The target is a GNAT-family acetyltransferase from Roseobacteraceae, possibly one domain of a larger protein: MIRDATFVDWPAVDRMARQFRDSAAPWIAYEPARFRRTFDALVVQEHGCALMLENGKGILMAIALPSPFSGELVAQEIMWWIEPEARGRGREMLDAYETWARAIGAMRCGVTCLDDRTANLFARRGYERAELAYRVY

The starting binder is a helical miniprotein of 77 residues: SILELFDELLSMHVKGADAKDIRKFARETLKVARKNKKEAYEALKEIKKQAEKEKDPEVKFYRESIVDFFNNIIDAN

Backbone model:
């Protein structure tokens, strides 16, 4: 159902990263060689998370880092994308992400969204709005 | 040998081993490769040669993926 990604999954991850950027985040520059290094690192490092749907049509990438205030681990999703054919599998992927975060001892499990529909999904799951992000240009 | 570790990693992919086991083995292989970088890079050159001669496209892809992955990650933090 939900499985860990391995480094052979890169072609599917690259495809989905491009879809994510094109559809949800077109202002993000995408450099495939750089993103591959990010993905490969998450595959092997202790506090890295790369989860895939079994059919290769969904990816969730996350990392846990020490809080600069307390040193306690804080997990944060980096990219979450599900291809249209696999819509409805979002709850499964979030369940797996949250389970991973608890298993590594993260004190907090965070997600980011780019639109109101996704924000409402997170709110229904009990996520609290933590901050507002602003950018210039 | 590090070549034997890479060959086991290939075998795990060919046999469809569980991804958690592949990740764990890859991480341990990386630790060994980082301690013996000359041997590791020589082994990756051999696997690249094997990939160039490989007739099974799936096995060829796995060999190439091993080469690409370890070349990316051995000197990374």

The site on the target combines nonpolar side chains (F7, V8, P11, A41, L42, V43 and V44) with charged ones (R36, R37 and D40), all in helices. Beside them lie strand residues D4, G48 and C49 and loop residues T6, Q45 and E46. The binder meets this surface with helices 1, 2 and 4.

Nothing here is measured: every structure and outcome is a computed prediction. Each design is built on the running best and compared with it, and its replacements are carried forward only if it takes over that role.

We begin with A19->G and K31->I, both in binder helix 2. A19 rests against target D4, while K31 has no lasting contact with the target. The variant's predicted affinity increases, and it becomes the running best. G19 only grazes target D4 and T6, and I31 stays off the interface. Nearby, binder R23 trades a hydrogen bond to the backbone of target Q45 for one to L42. Removing the methyl group may let helix 2 settle differently, though either replacement could be responsible.

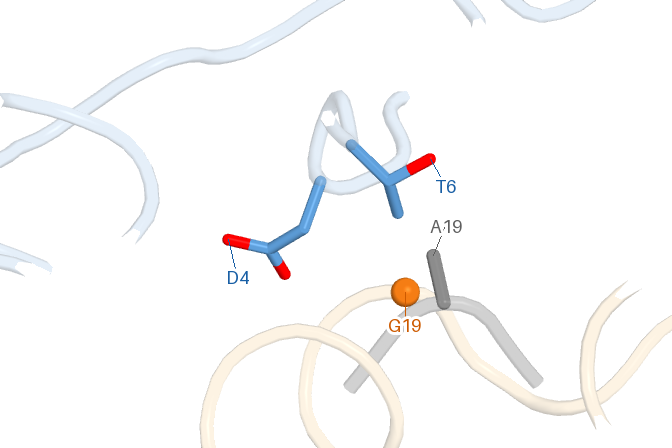
A19->G beside target D4 and T6, with the old side chain gray, the new one orange and target residues blue. The close-ups each come from a single predicted structure, whose polar contacts are dashed; only those that persist from model to model count as bonds in the text.

The next design pairs F69->H with N72->K in helix 4. F69 lies against target F7, D40 and V44, and N72 hydrogen bonds to D40. Predicted outcome: the pair destabilizes the complex. H69 keeps target F7 and hydrogen bonds to D40, but leaves V44. K72 brings its positive charge up against target R36, and binder D68 loses its salt bridge to that arginine. Reduced nonpolar contact and charge repulsion are both plausible costs.

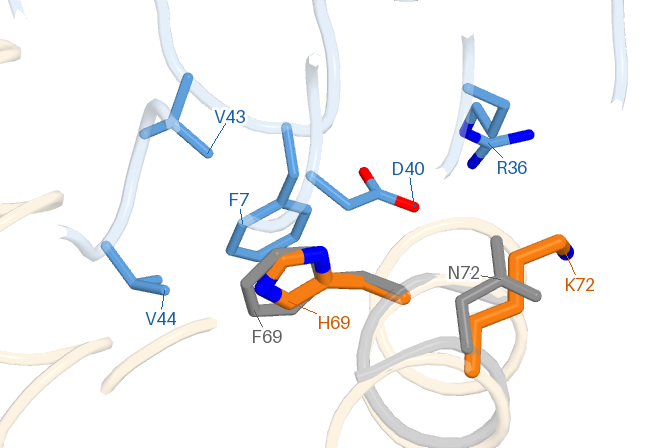
F69->H and N72->K with target F7, R36, D40, V43 and V44.

Also in helix 4, I66->A and F69->M change two residues that share target F7, with F69 reaching D40 and V44 as well. This is likely a large setback for binding. A66 and M69 touch the same target residues as their predecessors, so the contacts alone explain little. A small alanine and a flexible methionine may fill the space around target F7 less snugly.

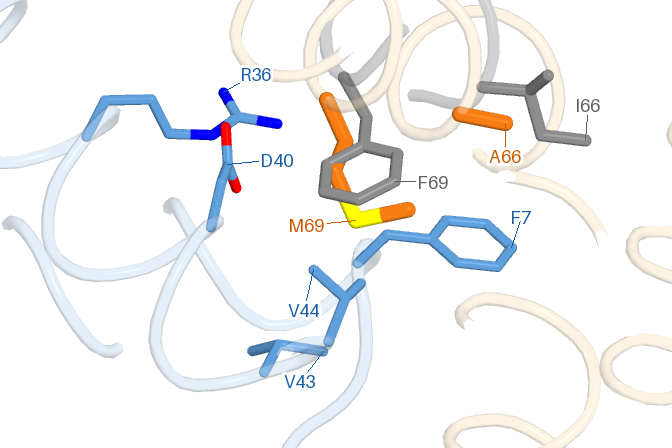
F69->M and I66->A with target F7, R36, D40, V43 and V44.

D68->N and F69->E alter the binder's salt bridge partner for target R36 and the ring lying over target F7, D40 and V44. Predicted affinity decreases sharply. The binder cannot be placed with confidence, so there are no new contacts to read. Chemically, N68 lacks the charge for a salt bridge, and E69 would put a negative charge among nonpolar groups and close to target D40.

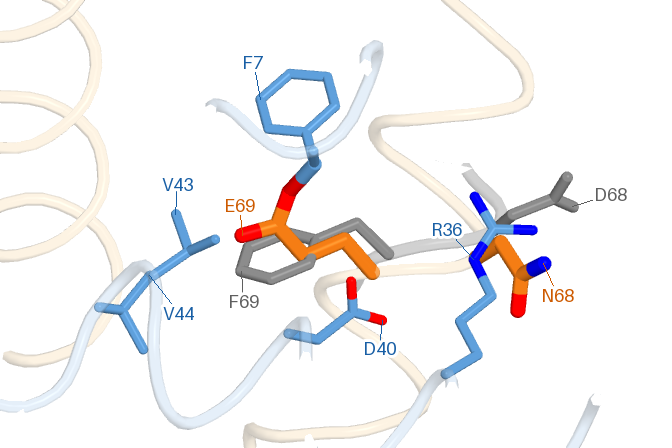
F69->E and D68->N with target F7, R36, D40, V43 and V44.

Now take L9->I in helix 1 and I73->F in helix 4. In the running best, L9 just brushes target F7, and I73 sits on target D40 and A41. In the model, these replacements destabilize the complex. I9 remains marginal, while F73 extends its contacts to target R37 and binder N72 loses its hydrogen bond to D40. The larger ring may disturb that neighboring polar pairing.

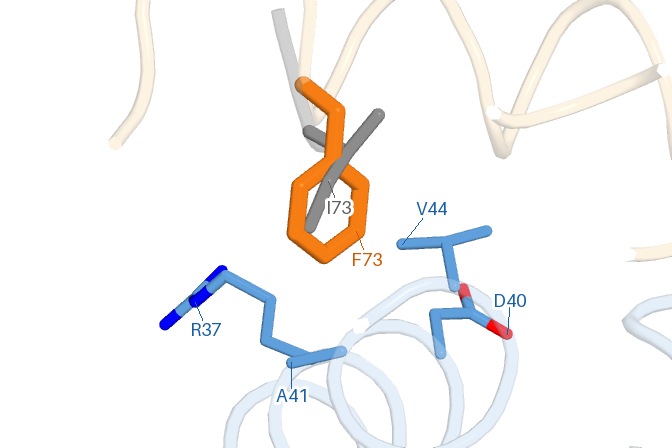
I73->F with target R37, D40, A41 and V44.

H13->F in helix 1 and S65->T in helix 4 both concern residues that touch target F7 and V8. H13 also hydrogen bonds to target T6. The pair is likely a major setback. Both new side chains still reach F7 and V8, but the T6 bond is gone. Although binder L9 gains contact with the target, binder L30, I66 and I73 lose contact with target V44, F7 and D40, respectively. Such scattered losses suggest that added bulk shifts the binder's seating.

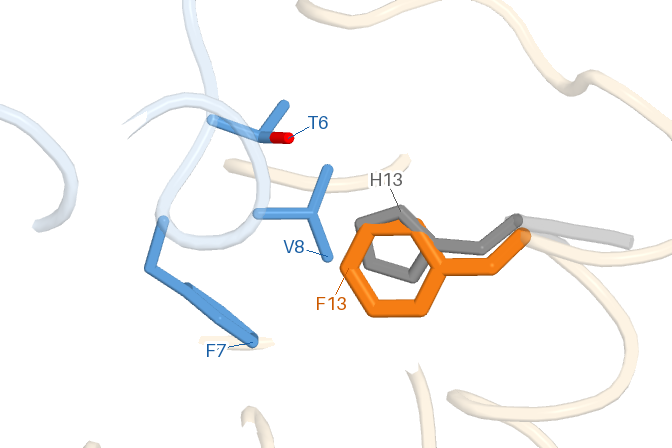
H13->F with target T6, F7 and V8.

Back in helix 2 come K20->R and I22->L. K20 lies along target D4 and forms a salt bridge with it, and I22 touches target T6. Computed affinity decreases. L22 keeps the T6 contact, but R20 hardly reaches D4 and the salt bridge disappears. Keeping a positive charge is apparently not enough, since the side chain must also deliver it to the right place.

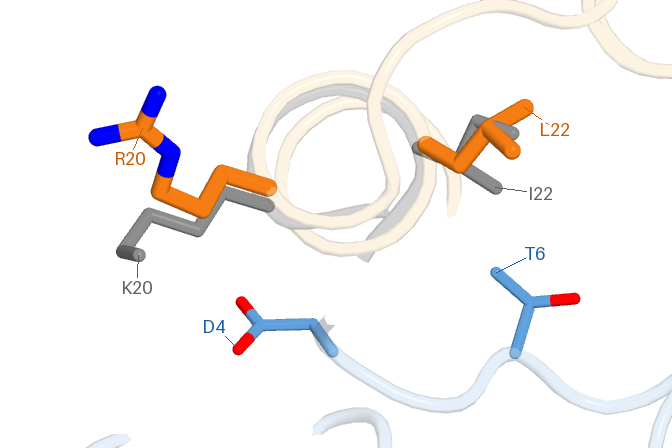
K20->R and I22->L with target D4 and T6.

R27->W changes a helix 2 residue resting on target V44, and A76->K changes a loop residue with no persistent target contact. Predicted outcome: the complex is strongly destabilized. W27 still lies on V44, K76 grazes target R37, and binder I73 loses target A41. These small changes do not clearly account for the drop. Tryptophan may suit this partly polar edge poorly, or K76 may be repelled by R37.

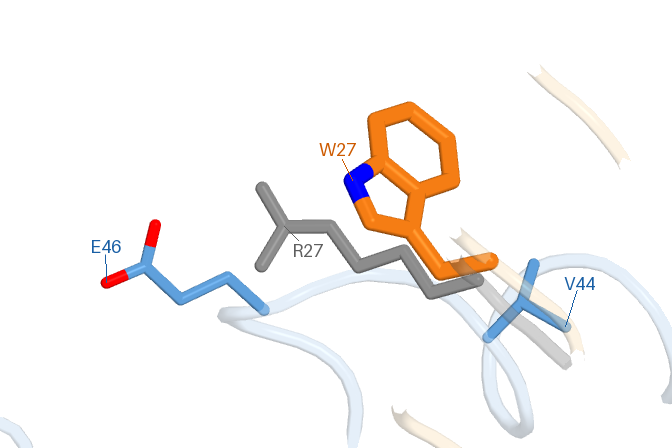
R27->W with target V44 and E46.

S65->H and I73->V both fall in helix 4, where S65 touches target F7 and V8 and I73 touches target D40 and A41. This combination is likely a setback. H65 keeps the serine's contacts and adds a hydrogen bond to target R36, while V73 retains only D40. Binder D68 and F69 gain packing against target R36 and V43. The extra contacts do not explain the result, though histidine may be too bulky where serine fits.

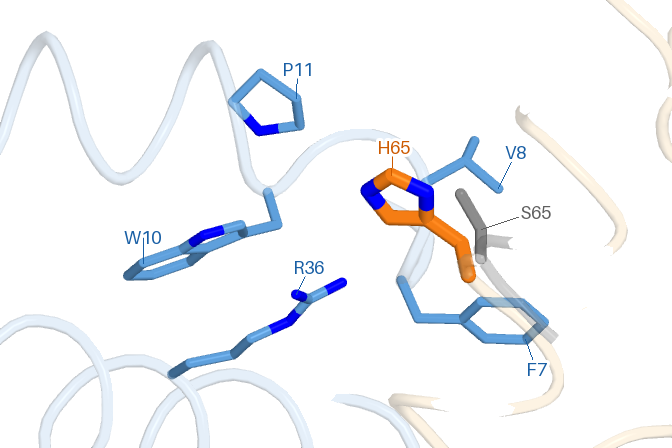
S65->H with target F7, V8, W10, P11 and R36.

I73->V appears again, this time with H13->L. I73 contacts target D40 and A41, while H13 hydrogen bonds to target T6 and lies against F7 and V8. Predicted affinity increases, and this design becomes the running best, keeping G19 and I31. L13 gives up the hydrogen bond but still covers F7 and V8, and V73 touches only D40. Binder L9, D68 and F69 gain packing on target F7, R36 and V43, respectively, while binder R27 loses its packing on V44.

Leucine plausibly suits this nonpolar patch better than histidine, without the broad ring of phenylalanine. The gains at binder D68 and F69 appear in both designs containing V73, so they may follow from the smaller side chain there. Neither replacement is tested alone, so the credit stays shared.

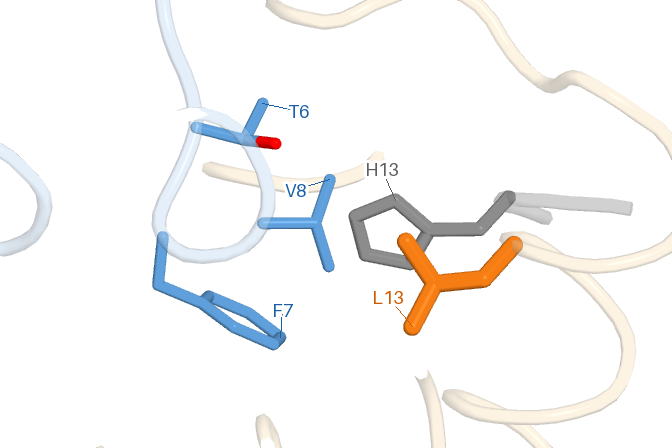
H13->L with target T6, F7 and V8.

From this new base come R23->F in helix 2 and Y62->I in helix 4. R23 rests on target V43 and hydrogen bonds to the backbone of target L42, V43, Q45 and G48, while Y62 contacts target V8. The modelled complex is greatly destabilized. F23 keeps only the packing on V43, I62 loses steady contact, and binder F69 also lets go of V43. Arginine can donate hydrogen bonds to the exposed carbonyls at a helix end, and phenylalanine cannot, which probably contributes to the loss.

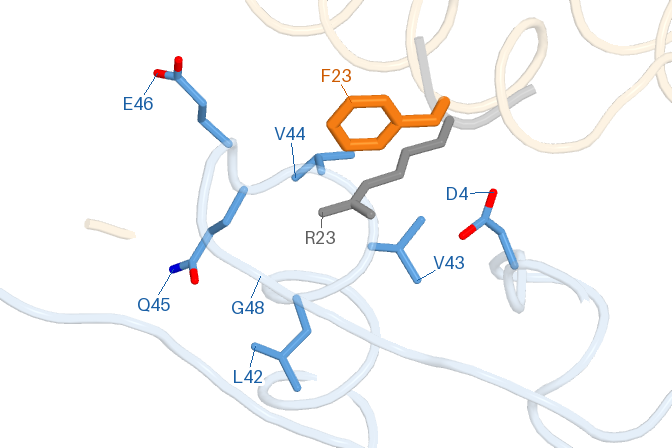
R23->F with target D4, L42, V43, V44, Q45, E46 and G48.

F69->M and N72->K are now tried together. Here F69 spans target F7, D40, V43 and V44, and N72 touches target R37 and hydrogen bonds to D40. They are likely a severe setback. M69 misses V43, and K72 loses the D40 bond and again places a positive charge near target R36. Both replacements have appeared with other partners in designs predicted to bind less well, which casts suspicion on each without separating their effects.

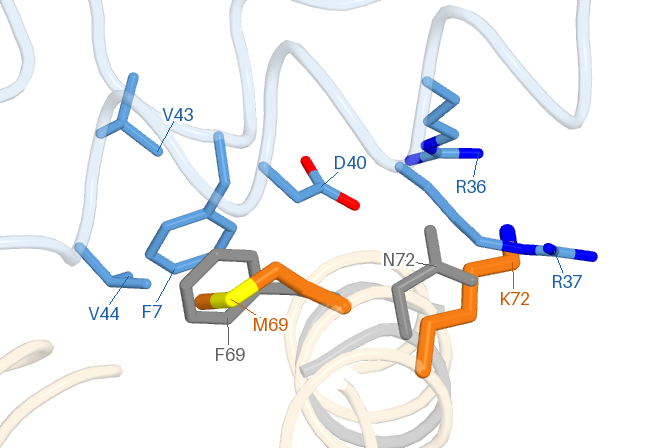
F69->M and N72->K with target F7, R36, R37, D40, V43 and V44.

Consider D68->Y in helix 4 with N77->Y at the binder's C terminus. D68 packs against target R36 and forms a salt bridge with it, whereas N77 makes no regular contact. The variant's expected affinity decreases. Y68 still lies against R36, Y77 reaches target A41, and binder R27 regains target V44. The added packing seemingly fails to compensate for the lost charge pair.

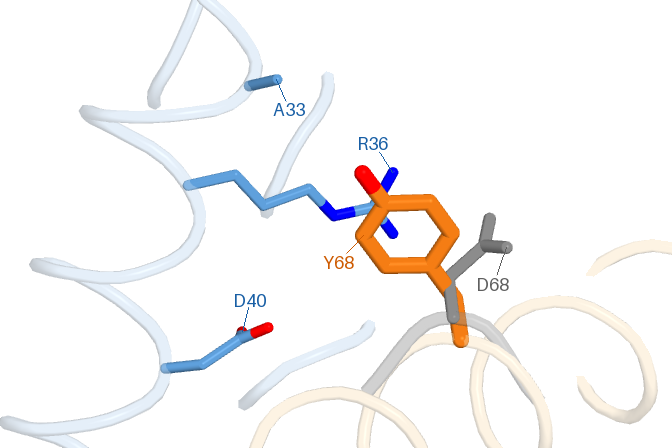
D68->Y with target A33, R36 and D40.

G19->L and R23->W both sit in helix 2. G19 skims target D4 and T6, and R23 touches target V43 while bonding to the backbone of L42, V43, Q45 and G48. Predicted outcome: they destabilize the complex substantially. L19 meets target R3 and W23 lies on V43 and V44, but the backbone hydrogen bonds vanish. Binder I22 also loses target T6, and binder F69 loses V43. As with F23, a ring seems a poor substitute for arginine, and the leucine may push helix 2 outward.

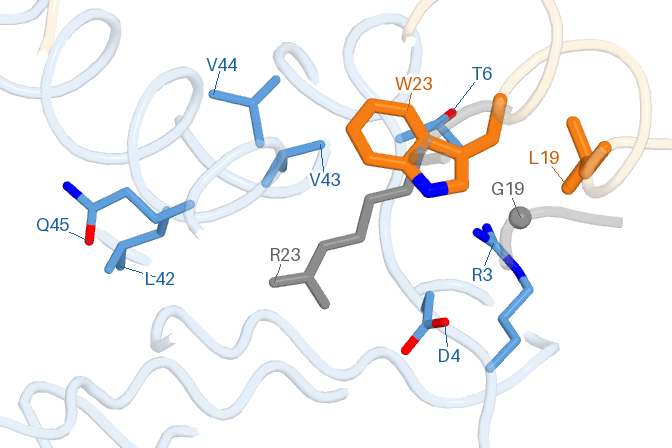
R23->W and G19->L with target R3, D4, T6, L42, V43, V44 and Q45.

L13->I in helix 1 accompanies F61->L in helix 4. L13 covers target F7 and V8, and F61 covers target V8 and P11. This is likely a large setback. I13 keeps the same partners, but L61 no longer holds any steady contact with the target. Uncovering that patch is the most visible explanation, though isoleucine's branching next to the backbone may also fit helix 1 less well.

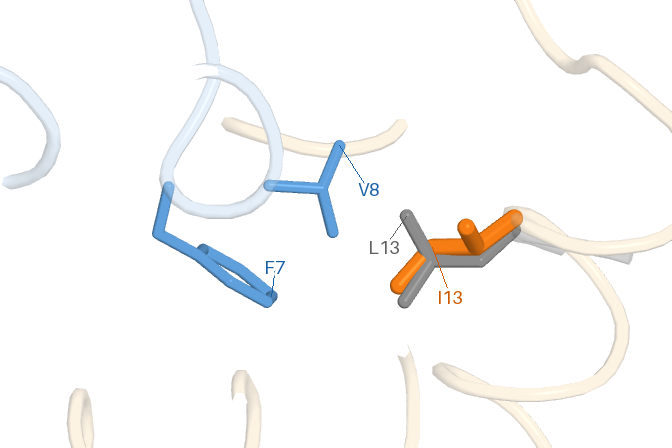
L13->I with target F7 and V8.

Next are I66->V and F69->Q. I66 touches target F7, and F69 touches target F7, D40, V43 and V44. Modelled affinity falls steeply. V66 still reaches F7, and Q69 keeps F7 and D40 and bonds to the D40 backbone, but it leaves both target valines. As with H69, a new hydrogen bond apparently cannot make up for lost nonpolar coverage, and the shorter V66 may add to the cost.

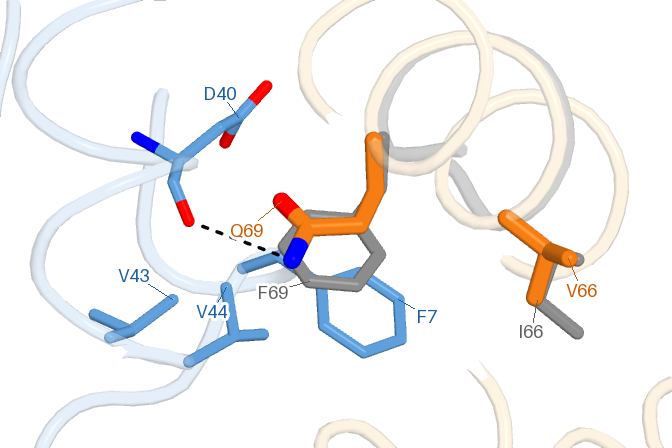
F69->Q and I66->V with target F7, D40, V43 and V44.

V73->Y and N77->T change a helix 4 residue lying on target D40 and the terminal residue, which has no stable contact. The prediction is a strongly destabilized complex. Y73 touches target R37 and D40 and hydrogen bonds to the R37 backbone, while T77 stays unengaged. Elsewhere, binder R23 loses its bond to target L42, and binder L30 and D68 lose their packing on target V44 and R36. Like F73, the large ring may gain local contacts while unsettling the wider interface.

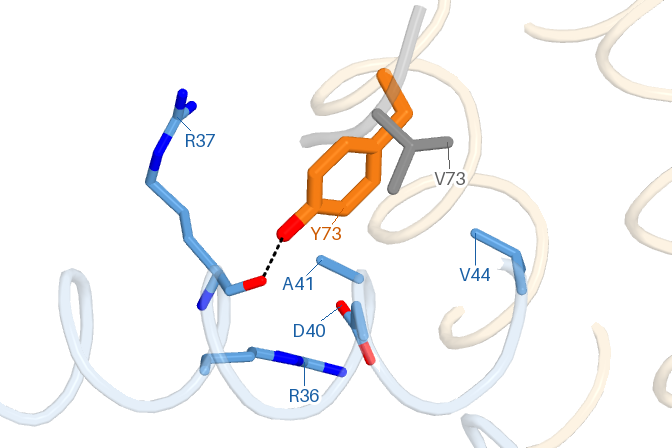
V73->Y with target R36, R37, D40, A41 and V44.

The best design overall carries H13->L, A19->G, K31->I and I73->V. It is predicted to bind far better than the starting binder, with a confidently modelled interface. Its sequence is: SILELFDELLSMLVKGADGKDIRKFARETLIVARKNKKEAYEALKEIKKQAEKEKDPEVKFYRESIVDFFNNVIDAN

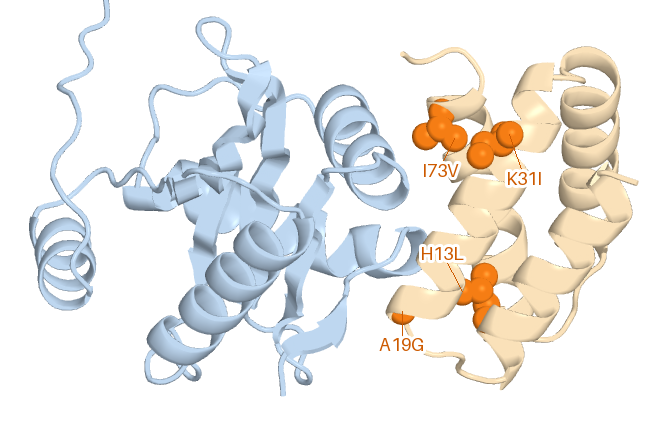
The whole final complex, with the target pale blue, the binder pale orange and side chains that differ from the start as orange spheres.

Because the replacements come in pairs, preferences at single positions remain inferences. The predictions favor close nonpolar coverage of target F7, V8, P11, V43 and V44. On the binder, that means phenylalanine at 69 and 61, leucine at 13, isoleucine at 66 and tyrosine at 62, supported by L9 and L30. Small residues are favored where space appears limited: glycine at 19, serine at 65 and valine at 73.

Around that patch, the predictions favor precisely placed polar groups. Binder R23 bonds to the target backbone at L42, V43, Q45 and G48, and in the final model binder R27 does so at V44 and Q45. Binder K20 pairs with target D4, binder D68 with target R36, and binder N72 with target D40.

The predictions disfavor polar or flexible substitutes for binder F69, aromatic rings at binder positions 23 and 73, lysine near target R36, and giving up either salt bridge. For this target, they favor a close fit that preserves these interactions over larger side chains that merely add contacts.